User: The target is bacterial 2-amino-4-hydroxy-6-hydroxymethyldihydropteridine pyrophosphokinase.

Target sequence: MRPDDPVRAFVGLGGNEGDVEITLTEALWAVDALPQTSIRRQSAVYRTPAWGRTDQPDFLNAVVELQTRMVPRVLLDALMEIEQRFGRVRRAEDRWGPRVLDLDLLIYGEETLDEPGLNLPHPRLHERAFVLVPLAEIAPDLVVPGRGKVRDLLAAVDATGIEAIP

Starting nanobody: QVQLQESGGGLVQAGGSLRLSCAASGSISNIVKRGWYRQAPGKLRELVAAIDTDGRTYYADSVKGRFTISRDNAKNTVYLQMNSLKAEDTAVYYCNAKTQVGVEFTHYWGQGTQVTVSS

A model of the two together, with the target as the first chain:
Amino acid sequence: MRPDDPVRAFVGLGGNEGDVEITLTEALWAVDALPQTSIRRQSAVYRTPAWGRTDQPDFLNAVVELQTRMVPRVLLDALMEIEQRFGRVRRAEDRWGPRVLDLDLLIYGEETLDEPGLNLPHPRLHERAFVLVPLAEIAPDLVVPGRGKVRDLLAAVDATGIEAIP
Amino acid sequence: QVQLQESGGGLVQAGGSLRLSCAASGSISNIVKRGWYRQAPGKLRELVAAIDTDGRTYYADSVKGRFTISRDNAKNTVYLQMNSLKAEDTAVYYCNAKTQVGVEFTHYWGQGTQVTVSS
């Protein structure tokens, strides 16, 4: 029998268009308000260079740890609804253009899922310094299923230029 | 470590007003956000309004322009002024406090107060 206890999940937040700090703050309030869900840990906000486009502002990124009873698909759908409230166009999500808000489901307990639109752990998490830096702040000893500890993954990437904002 | 006490619920006619109060006691220095949630029968709890230590506020779309959250720091109390009440606002209203220690947050809840809007 599966336990009724909440599951630890990790969500990445990012954006570089509009007033990003206000957008991230409002998104965090919306995430914390999701049914059967609460934010348990939150990283600082980090500034990341916009390496894909030179005419764009730098990205701001953060990671949160949630406790949730929502199953992975329901949680993902809820995160996508929050993105849409802030004007994210899903059909353009894989472009390197400006983004008002990205919410990425990174990790859900020890689940390993490979379904359309739902891949856990996030398939590029281990390559992304802008995820690993804030994730290591709140969960350095977390073991990413199939990949290893966050601190070790962070040591394997180039985090140059990523700095916490005050 | 944080205790919350709501008051001010009751029965009110549609179009009327109520003011809810929530006093906090205990380890209140770590509180970073105060808020009000509500739960109608058969529904999940939803955020109604919140205020942080910088005075920044959030409102659910369904209550914007009708509800106002405010605080009295001297009394460690937050208020929810509810105007132009509708039948859809009928619910148990819970106050909430969120504390932060380092990177870690904890939510605390009151026991709830019933608001019933009738015609």
């Amino acid at each position: 029998m599966r336990p009724d206890d909440p599951v630890r999940a990790f969500v990445g937040l990012g954006g570089n268009e509009g007033d990003v700090e206000i957008t991230l703050t409002e998104a965090l309030w919306a995430v914390d308000a999701l049914p059967q869900t609460s934010i348990r840990r939150q990283s600082a906000v980090y500034r990341t260079p916009a390496w894909g486009r030179t005419d764009q502002p730098d990205f701001l990124n953060a990671v949160v740890e949630l406790q949730t009873r929502m199953v992975p698909r329901v949680l993902l759908d809820a995160l996508m609804e929050i993105e849409q409230r802030f004007g994210r166009v899903r059909r353009a999500e894989d472009r390197w253009g400006p983004r008002v808000l990205d919410l990425d489901l990174l990790i859900y307990g020890e689940e390993t899922l490979d379904e359309p639109g739902l891949n856990l752990p996030h398939p590029r998490l281990h390559e992304r310094a802008f995820v690993l830096v804030p994730l290591a702040e709140i969960a350095p000893d977390l073991v990413v299923p199939g990949r290893g500890k966050v601190r070790d993954l962070l040591a394997a990437v180039d985090a140059t230029g990523i700095e916490a904002i005050p | 470590q944080v205790q919350l006490q709501e008051s001010g619920g009751g029965l009110v006619q549609a179009g009327g007003s109520l003011r809810l109060s929530c006093a906090a006691s205990g380890s209140i220095s770590n509180i970073v956000k105060r808020g009000w949630y509500r739960q109608a029968p058969g529904k999940l709890r939803e955020l109604v309004a919140a205020i942080d230590t910088d005075g920044r506020t959030y409102y659910a779309d369904s209550v914007k322009g009708r509800f106002t959250i405010s605080r009295d720091n001297a009394k460690n109390t937050v208020y929810l002024q509810m105007n132009s009440l509708k039948a859809e606002d009928t619910a148990v209203y819970y106050c909430n406090a969120k504390t932060q220690v380092g990177v870690e947050f904890t939510h605390y809840w009151g026991q709830g107060t019933q608001v019933t809007v009738s015609s």

All structures and binding effects here are model predictions, so experiments might show something different.

Round 1 is A50D/I51F/R56F in the binder's CDR2. A50 rests against target W29, I51 grazes it, and R56 forms a salt bridge with target E26. What happens?

Reply: The variant scores far below the starting design, which remains the current lead. No reliable binding arrangement emerges. Putting a carboxylate against the tryptophan and removing a salt bridge could both be costly, but the three changes cannot be separated.

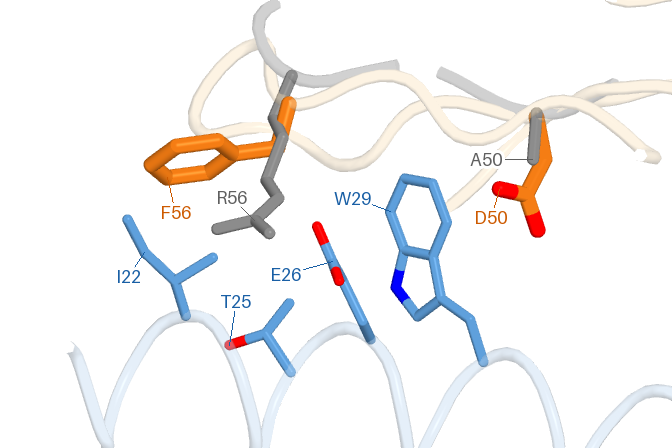
R56F and A50D are overlaid on the earlier pose near target I22, T25, E26 and W29, with old side chains gray, new ones orange and target residues blue. In every panel, a dashed line is a polar contact in that particular model; the text follows the consensus of the predictions, so the two can differ.

User: Round 2 is Q100R in CDR3, where Q100 has no consistent contact with the target. How does it fare?

Reply: It is predicted to be helpful and joins the current lead. R100 lies against target Q42 and hydrogen-bonds to its backbone. Arginine's extra length probably brings hydrogen-bond donors to a spot that glutamine cannot easily reach.

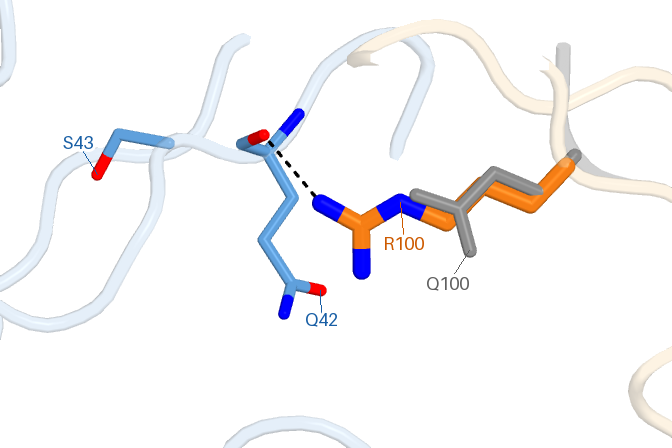
Q100R is shown with target Q42 and S43.

User: Round 3 is D52E/V103I. In CDR2, D52 touches target W29. In CDR3, V103 sits against target R41, E137 and I138 and shares a backbone hydrogen bond with target Q42. What is the result?

Reply: The pair scores below the current lead and is dropped. E52 adds a hydrogen bond to target W29. I103 keeps the backbone bond and the I138 contact but loses target R41 and E137, while binder R100 loses its bond to the Q42 backbone. The larger isoleucine may shift the loop, though neither change is tested alone.

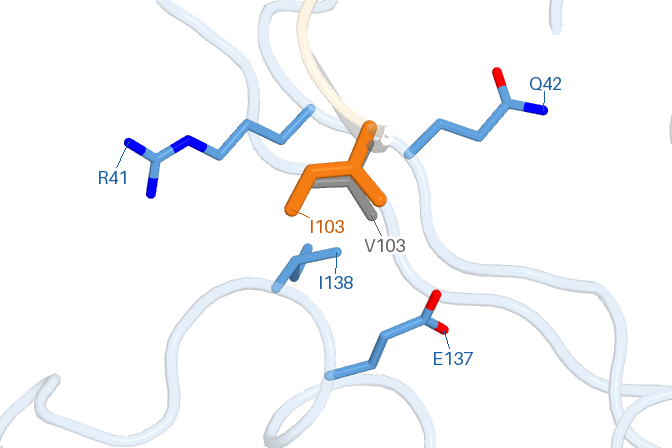
V103I is shown with target R41, Q42, E137 and I138.

User: What about E104D in round 4? E104, in CDR3, lies along target R41 and forms a salt bridge with it.

Reply: This is predicted to be very harmful, so E104 stays. The variant cannot be placed on the target with confidence. Aspartate keeps the charge but is one methylene shorter, which suggests that reach toward R41 matters and negative charge alone is insufficient.

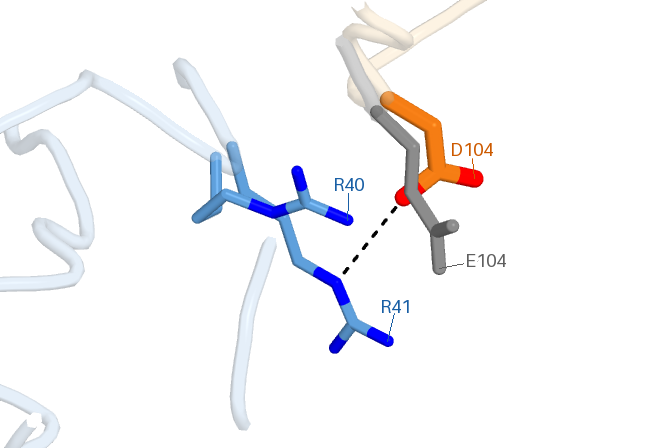
E104D is shown beside target R40 and R41.

User: Round 5 is D52Q/R100Y/F105T. D52 touches target W29, and R100 bonds to the backbone of target Q42. F105, in CDR3, covers target I39, R40 and Q42, with a backbone hydrogen bond to R40. How does this compare?

Reply: It is expected to be a much weaker binder, and the current lead stands. There is no dependable pose to inspect. Threonine offers far less surface than phenylalanine, and tyrosine may not reproduce arginine's hydrogen bond, but the blame cannot be divided.

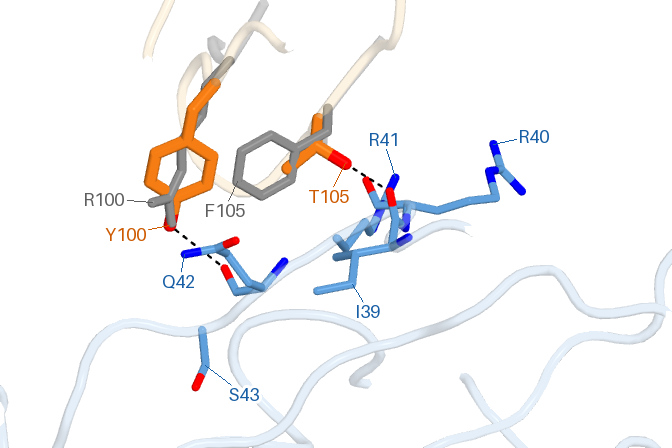
F105T and R100Y appear with target I39, R40, R41, Q42 and S43.

User: Round 6 is K33N/K98E/F105Q. K33 in CDR1 and K98 in CDR3 both form salt bridges with target D32, and K33 also touches target W29. F105 lies on the target strand around R40. What is predicted?

Reply: The set is predicted to destabilize the complex severely and is discarded. Its placement is uncertain. Plausibly, target D32 loses both positive partners and faces a repelling glutamate, while the strand loses its aromatic cover.

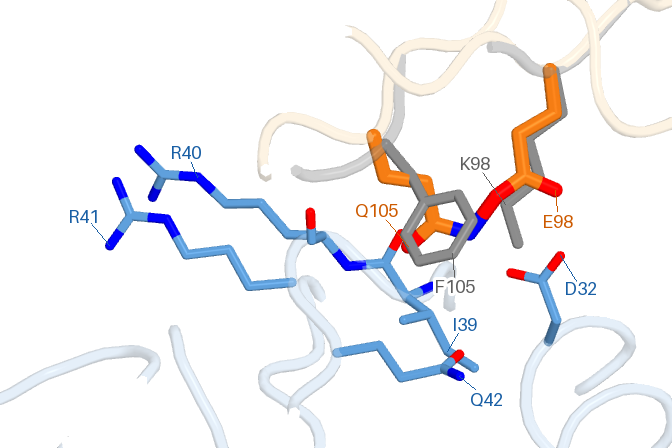
F105Q and K98E are overlaid on the earlier pose with target D32, I39, R40, R41 and Q42.

User: Round 7 is A50F/R56S/F105Y. A50 meets target W29, R56 now only brushes target I22, T25 and W29, and F105 covers target I39, R40 and Q42. How does it score?

Reply: It scores far below the current lead, so none of it is kept. No convincing complex is modelled. Phenylalanine might crowd W29 where alanine fits, but this combination cannot establish any single change's effect.

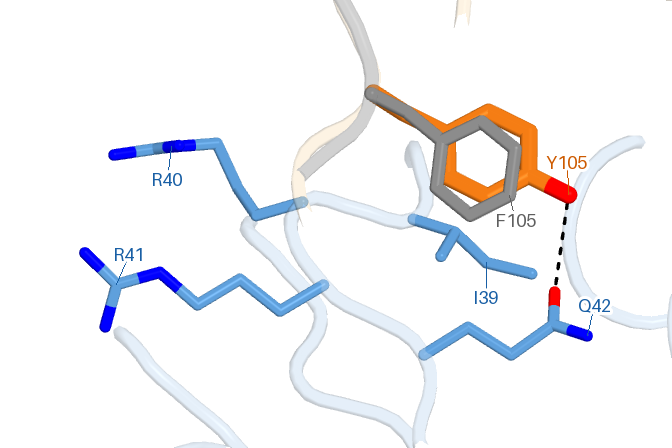
F105Y is shown with target I39, R40, R41 and Q42.

User: Round 8 is I51V/D52Q/E104I. I51 grazes target W29, D52 rests against it, and E104 pairs with target R41. What follows?

Reply: A much weaker binder is expected, leaving the current lead in place. The contacts are unresolved. Isoleucine cannot form the R41 salt bridge, which fits the sensitivity of position 104 in round 4, although the CDR2 changes may contribute.

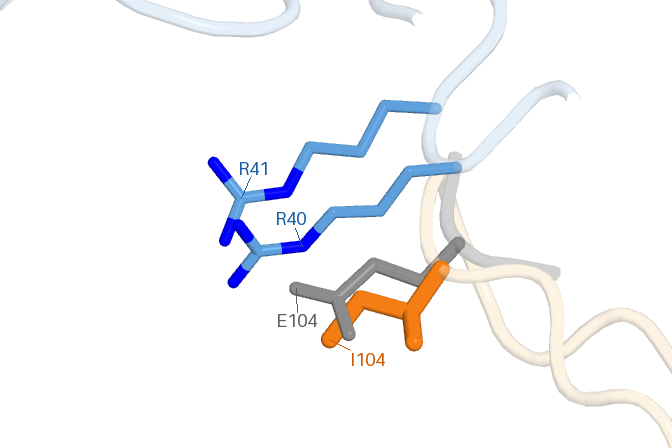
E104I is overlaid on the earlier pose beside target R40 and R41.

User: Round 9 is K33M/F105Y. K33 touches target W29 and pairs with target D32, while F105 lies over target I39, R40 and Q42. What happens?

Reply: The pair is predicted to stabilize the complex greatly, and this variant becomes the current lead. M33 gives up the salt bridge but stays against W29. Y105 keeps phenylalanine's contacts, adds target W29 and R41, and hydrogen-bonds to Q42. Binder K98 now presses against target W29 and D32, and binder Y58 against target E26, while binder D52 leaves W29.

Nonpolar methionine probably suits the tryptophan ring, and tyrosine adds a polar group without sacrificing aromatic surface. Neither earns sole credit, and round 7 shows that F105Y does not guarantee a gain.

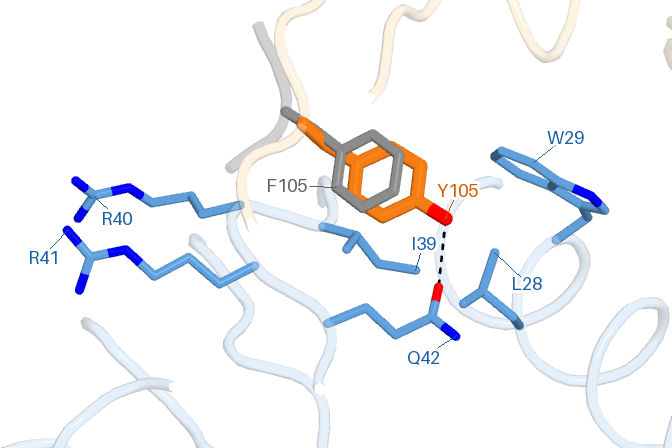
F105Y is shown among target L28, W29, I39, R40, R41 and Q42.

User: Round 10 is I28T/T106E/H107D. I28 in CDR1 and T106 in CDR3 have no lasting target contacts. H107 touches target S38 and hydrogen-bonds to the backbone of target I39. What is the outcome?

Reply: It scores above the current lead, and all three changes carry forward. T28 and E106 make no persistent contacts, and D107 sits near the like charge of target D32, without histidine's interactions. These contacts do not explain the gain.

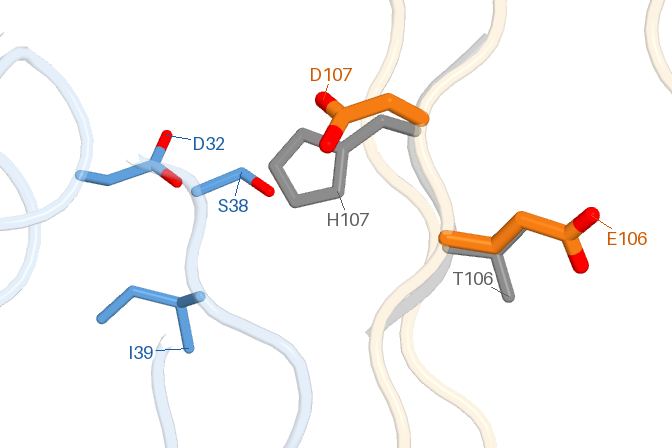
H107D and T106E are shown with target D32, S38 and I39.

User: Round 11 is V32D, in the binder's CDR1. This valine leans on target W29. How does aspartate do?

Reply: It is predicted to be very harmful, so valine stays. The new aspartate only skims W29. The likely cost is losing a hydrophobic contact and placing a charge that prefers water beside the ring.

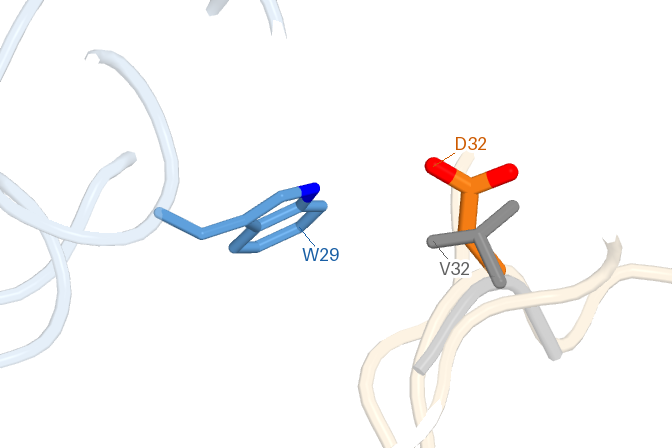
The binder's V32D is shown next to target W29.

User: Round 12 is E104F/Y105W. E104 pairs with target R41, and Y105 spans target W29 and the strand from I39 to Q42. What do the predictions say?

Reply: The variant scores far below the current lead and is set aside, with no trustworthy pose. Phenylalanine cannot make the salt bridge, and tryptophan lacks tyrosine's hydroxyl and may be too bulky. Either could account for the drop.

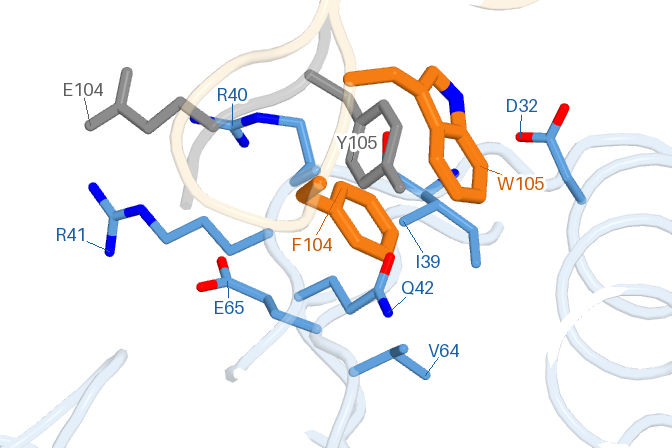
Y105W and E104F are overlaid on the earlier pose with target D32, I39, R40, R41, Q42, V64 and E65.

User: Round 13 is V103G. V103 nestles against target R41, E137 and I138, its backbone bonded to target Q42. What is the effect?

Reply: Glycine is predicted to destabilize the complex strongly and is not kept. The backbone bond survives, but the side-chain packing disappears, and binder R100 loses its packing and backbone bond with Q42. Valine probably both fills this spot and steadies the loop.

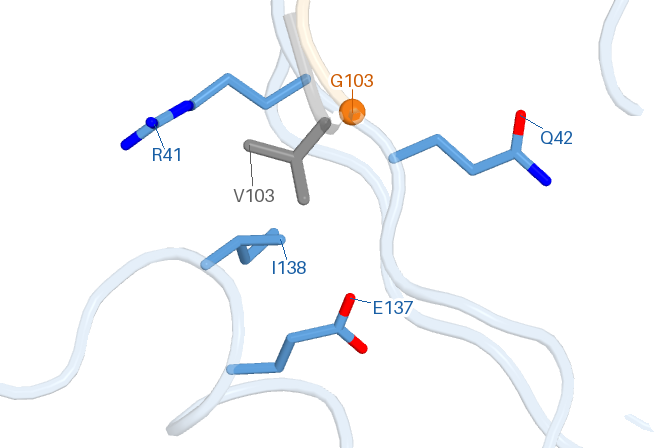
V103G is shown with target R41, Q42, E137 and I138.

User: Round 14 is Y58E/E104D/D107V. Y58, in CDR2, rests on target E26 and W29, E104 pairs with target R41, and D107 lies near target D32. How does it fare?

Reply: It is expected to bind much more weakly, so the current lead holds. No clear binding mode appears. E104D is already very harmful alone in the predictions, and E58 might also repel target E26. The effect of D107V cannot be read here.

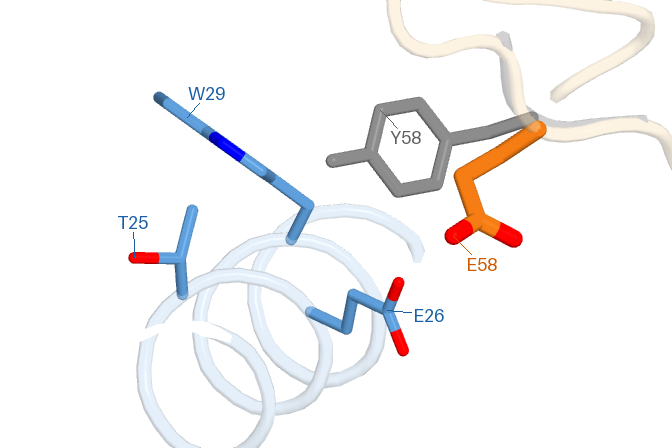
Y58E is overlaid on the earlier pose near target T25, E26 and W29.

User: Round 15 is K98L/V103S. K98 touches target W29 and pairs with target D32, while V103 contacts target R41, E137 and I138. What results?

Reply: Together they are predicted to be very harmful, and both are dropped. The pose is unreliable, but leucine cannot pair with D32, and small, polar serine probably loses packing much as glycine does.

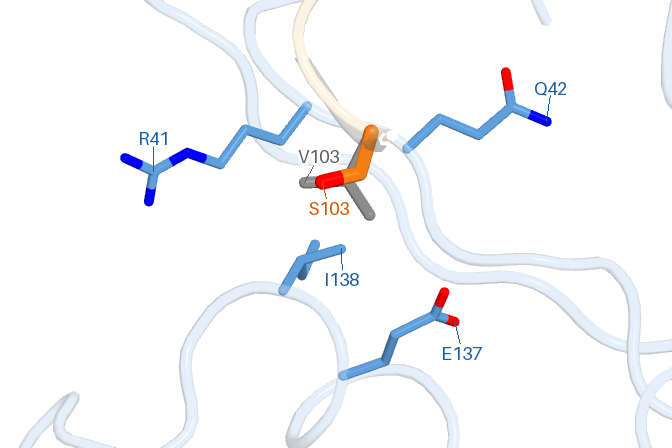
V103S is overlaid on the earlier pose with target R41, Q42, E137 and I138.

User: Round 16 is Y58F/K98E. Both old residues touch target W29, with Y58 also meeting target E26 and K98 pairing with target D32. How does it compare?

Reply: It scores far below the current lead, which is retained. The variant has no settled position on the target. Charge reversal beside D32 is the likelier cause, echoing round 6, though loss of the tyrosine hydroxyl is not tested separately.

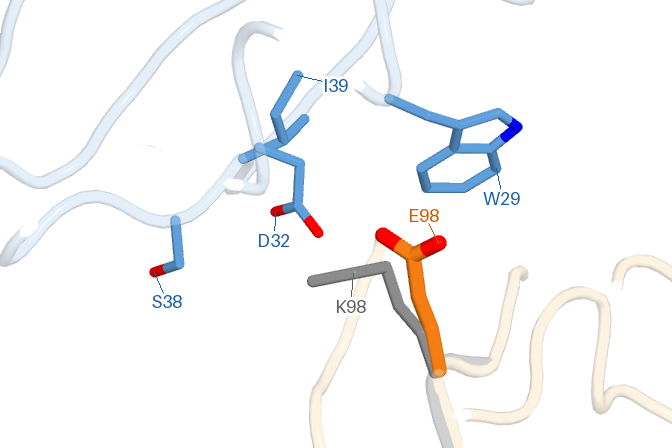
K98E is overlaid on the earlier pose with target W29, D32, S38 and I39.

User: Round 17 is M33F/R100S/Y105D. M33 touches target W29, R100 hydrogen-bonds to target Q42, and Y105 lies across W29 and the target strand. What happens?

Reply: The trio is predicted to destabilize the complex greatly and is rejected. Its contacts cannot be read reliably. Serine probably falls short of Q42, aspartate removes a broad aromatic surface, and phenylalanine may fit W29 less well than flexible methionine.

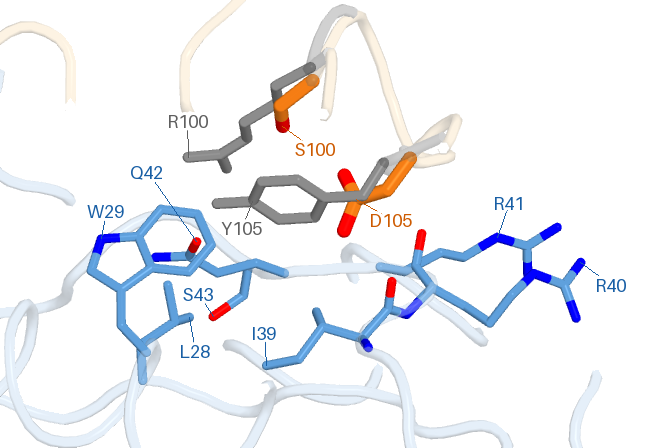
Y105D and R100S are overlaid on the earlier pose with target L28, W29 and I39 through S43.

User: Round 18 is Y105R. Y105 contacts target W29 and I39 through Q42, with hydrogen bonds to the R40 backbone and to Q42. How does arginine do?

Reply: It is expected to give a weaker binder, so tyrosine stays. R105 keeps both hydrogen bonds and gains a salt bridge with target D32, but packs only against I39 and R40. Binder V32 and K98 lose contact with target W29, and binder R100 trades a Q42 hydrogen bond for one to the backbone of target S43. The new salt bridge apparently cannot repay the lost packing.

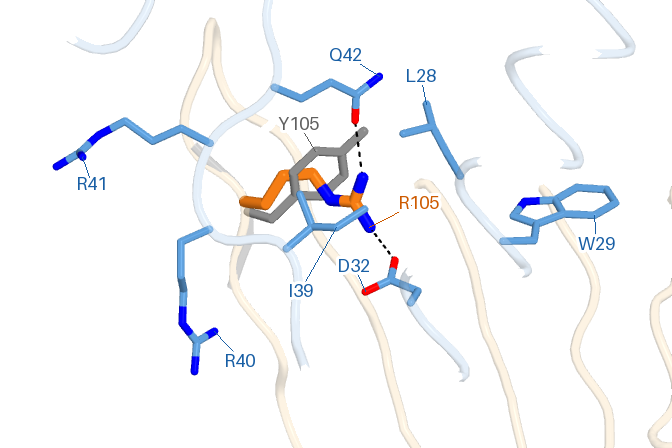
Y105R is shown with target L28, W29, D32 and I39 through Q42.

User: Which design comes out best overall?

Reply: The round 10 design, carrying I28T/K33M/Q100R/F105Y/T106E/H107D. It scores far above the start, and its interface is confidently predicted.

Final sequence: QVQLQESGGGLVQAGGSLRLSCAASGSTSNIVMRGWYRQAPGKLRELVAAIDTDGRTYYADSVKGRFTISRDNAKNTVYLQMNSLKAEDTAVYYCNAKTRVGVEYEDYWGQGTQVTVSS

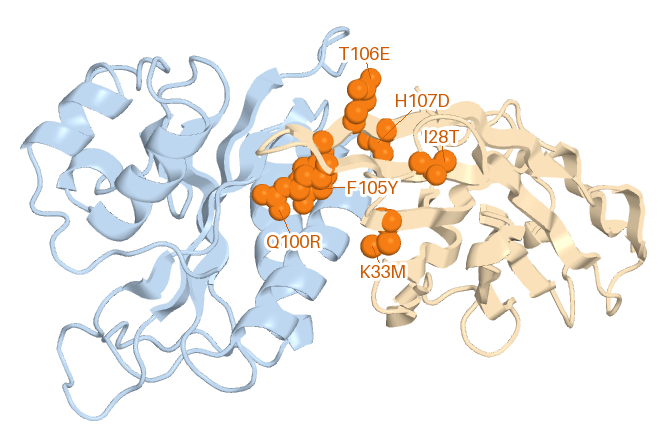
The whole final complex shows the target in pale blue and the binder in pale orange, with side chains that differ from the start as orange spheres.

User: What does this target want from a binder?

Reply: The predictions favor holding two neighboring surfaces. On the helix, target W29 is best surrounded by nonpolar surface from binder V32, M33, Y58, Y105 and the stem of K98, whose positive tip pairs with target D32. Framework L44 and L47 add contacts with target Q36 and A33, respectively.

Along the target strand, they favor CDR3 backbone bonds to R40 and Q42, supported by a long hydrogen-bond donor at binder position 100, a compact valine at 103, a glutamate that reaches target R41 at 104, and a tyrosine linking strand and helix at 105.

Single changes argue against aspartate at binder position 32, glycine at 103, a shorter acid at 104 and arginine at 105. Less directly, combined changes suggest avoiding a negative charge at 98, extra bulk or charge at 50, and small polar residues at 105.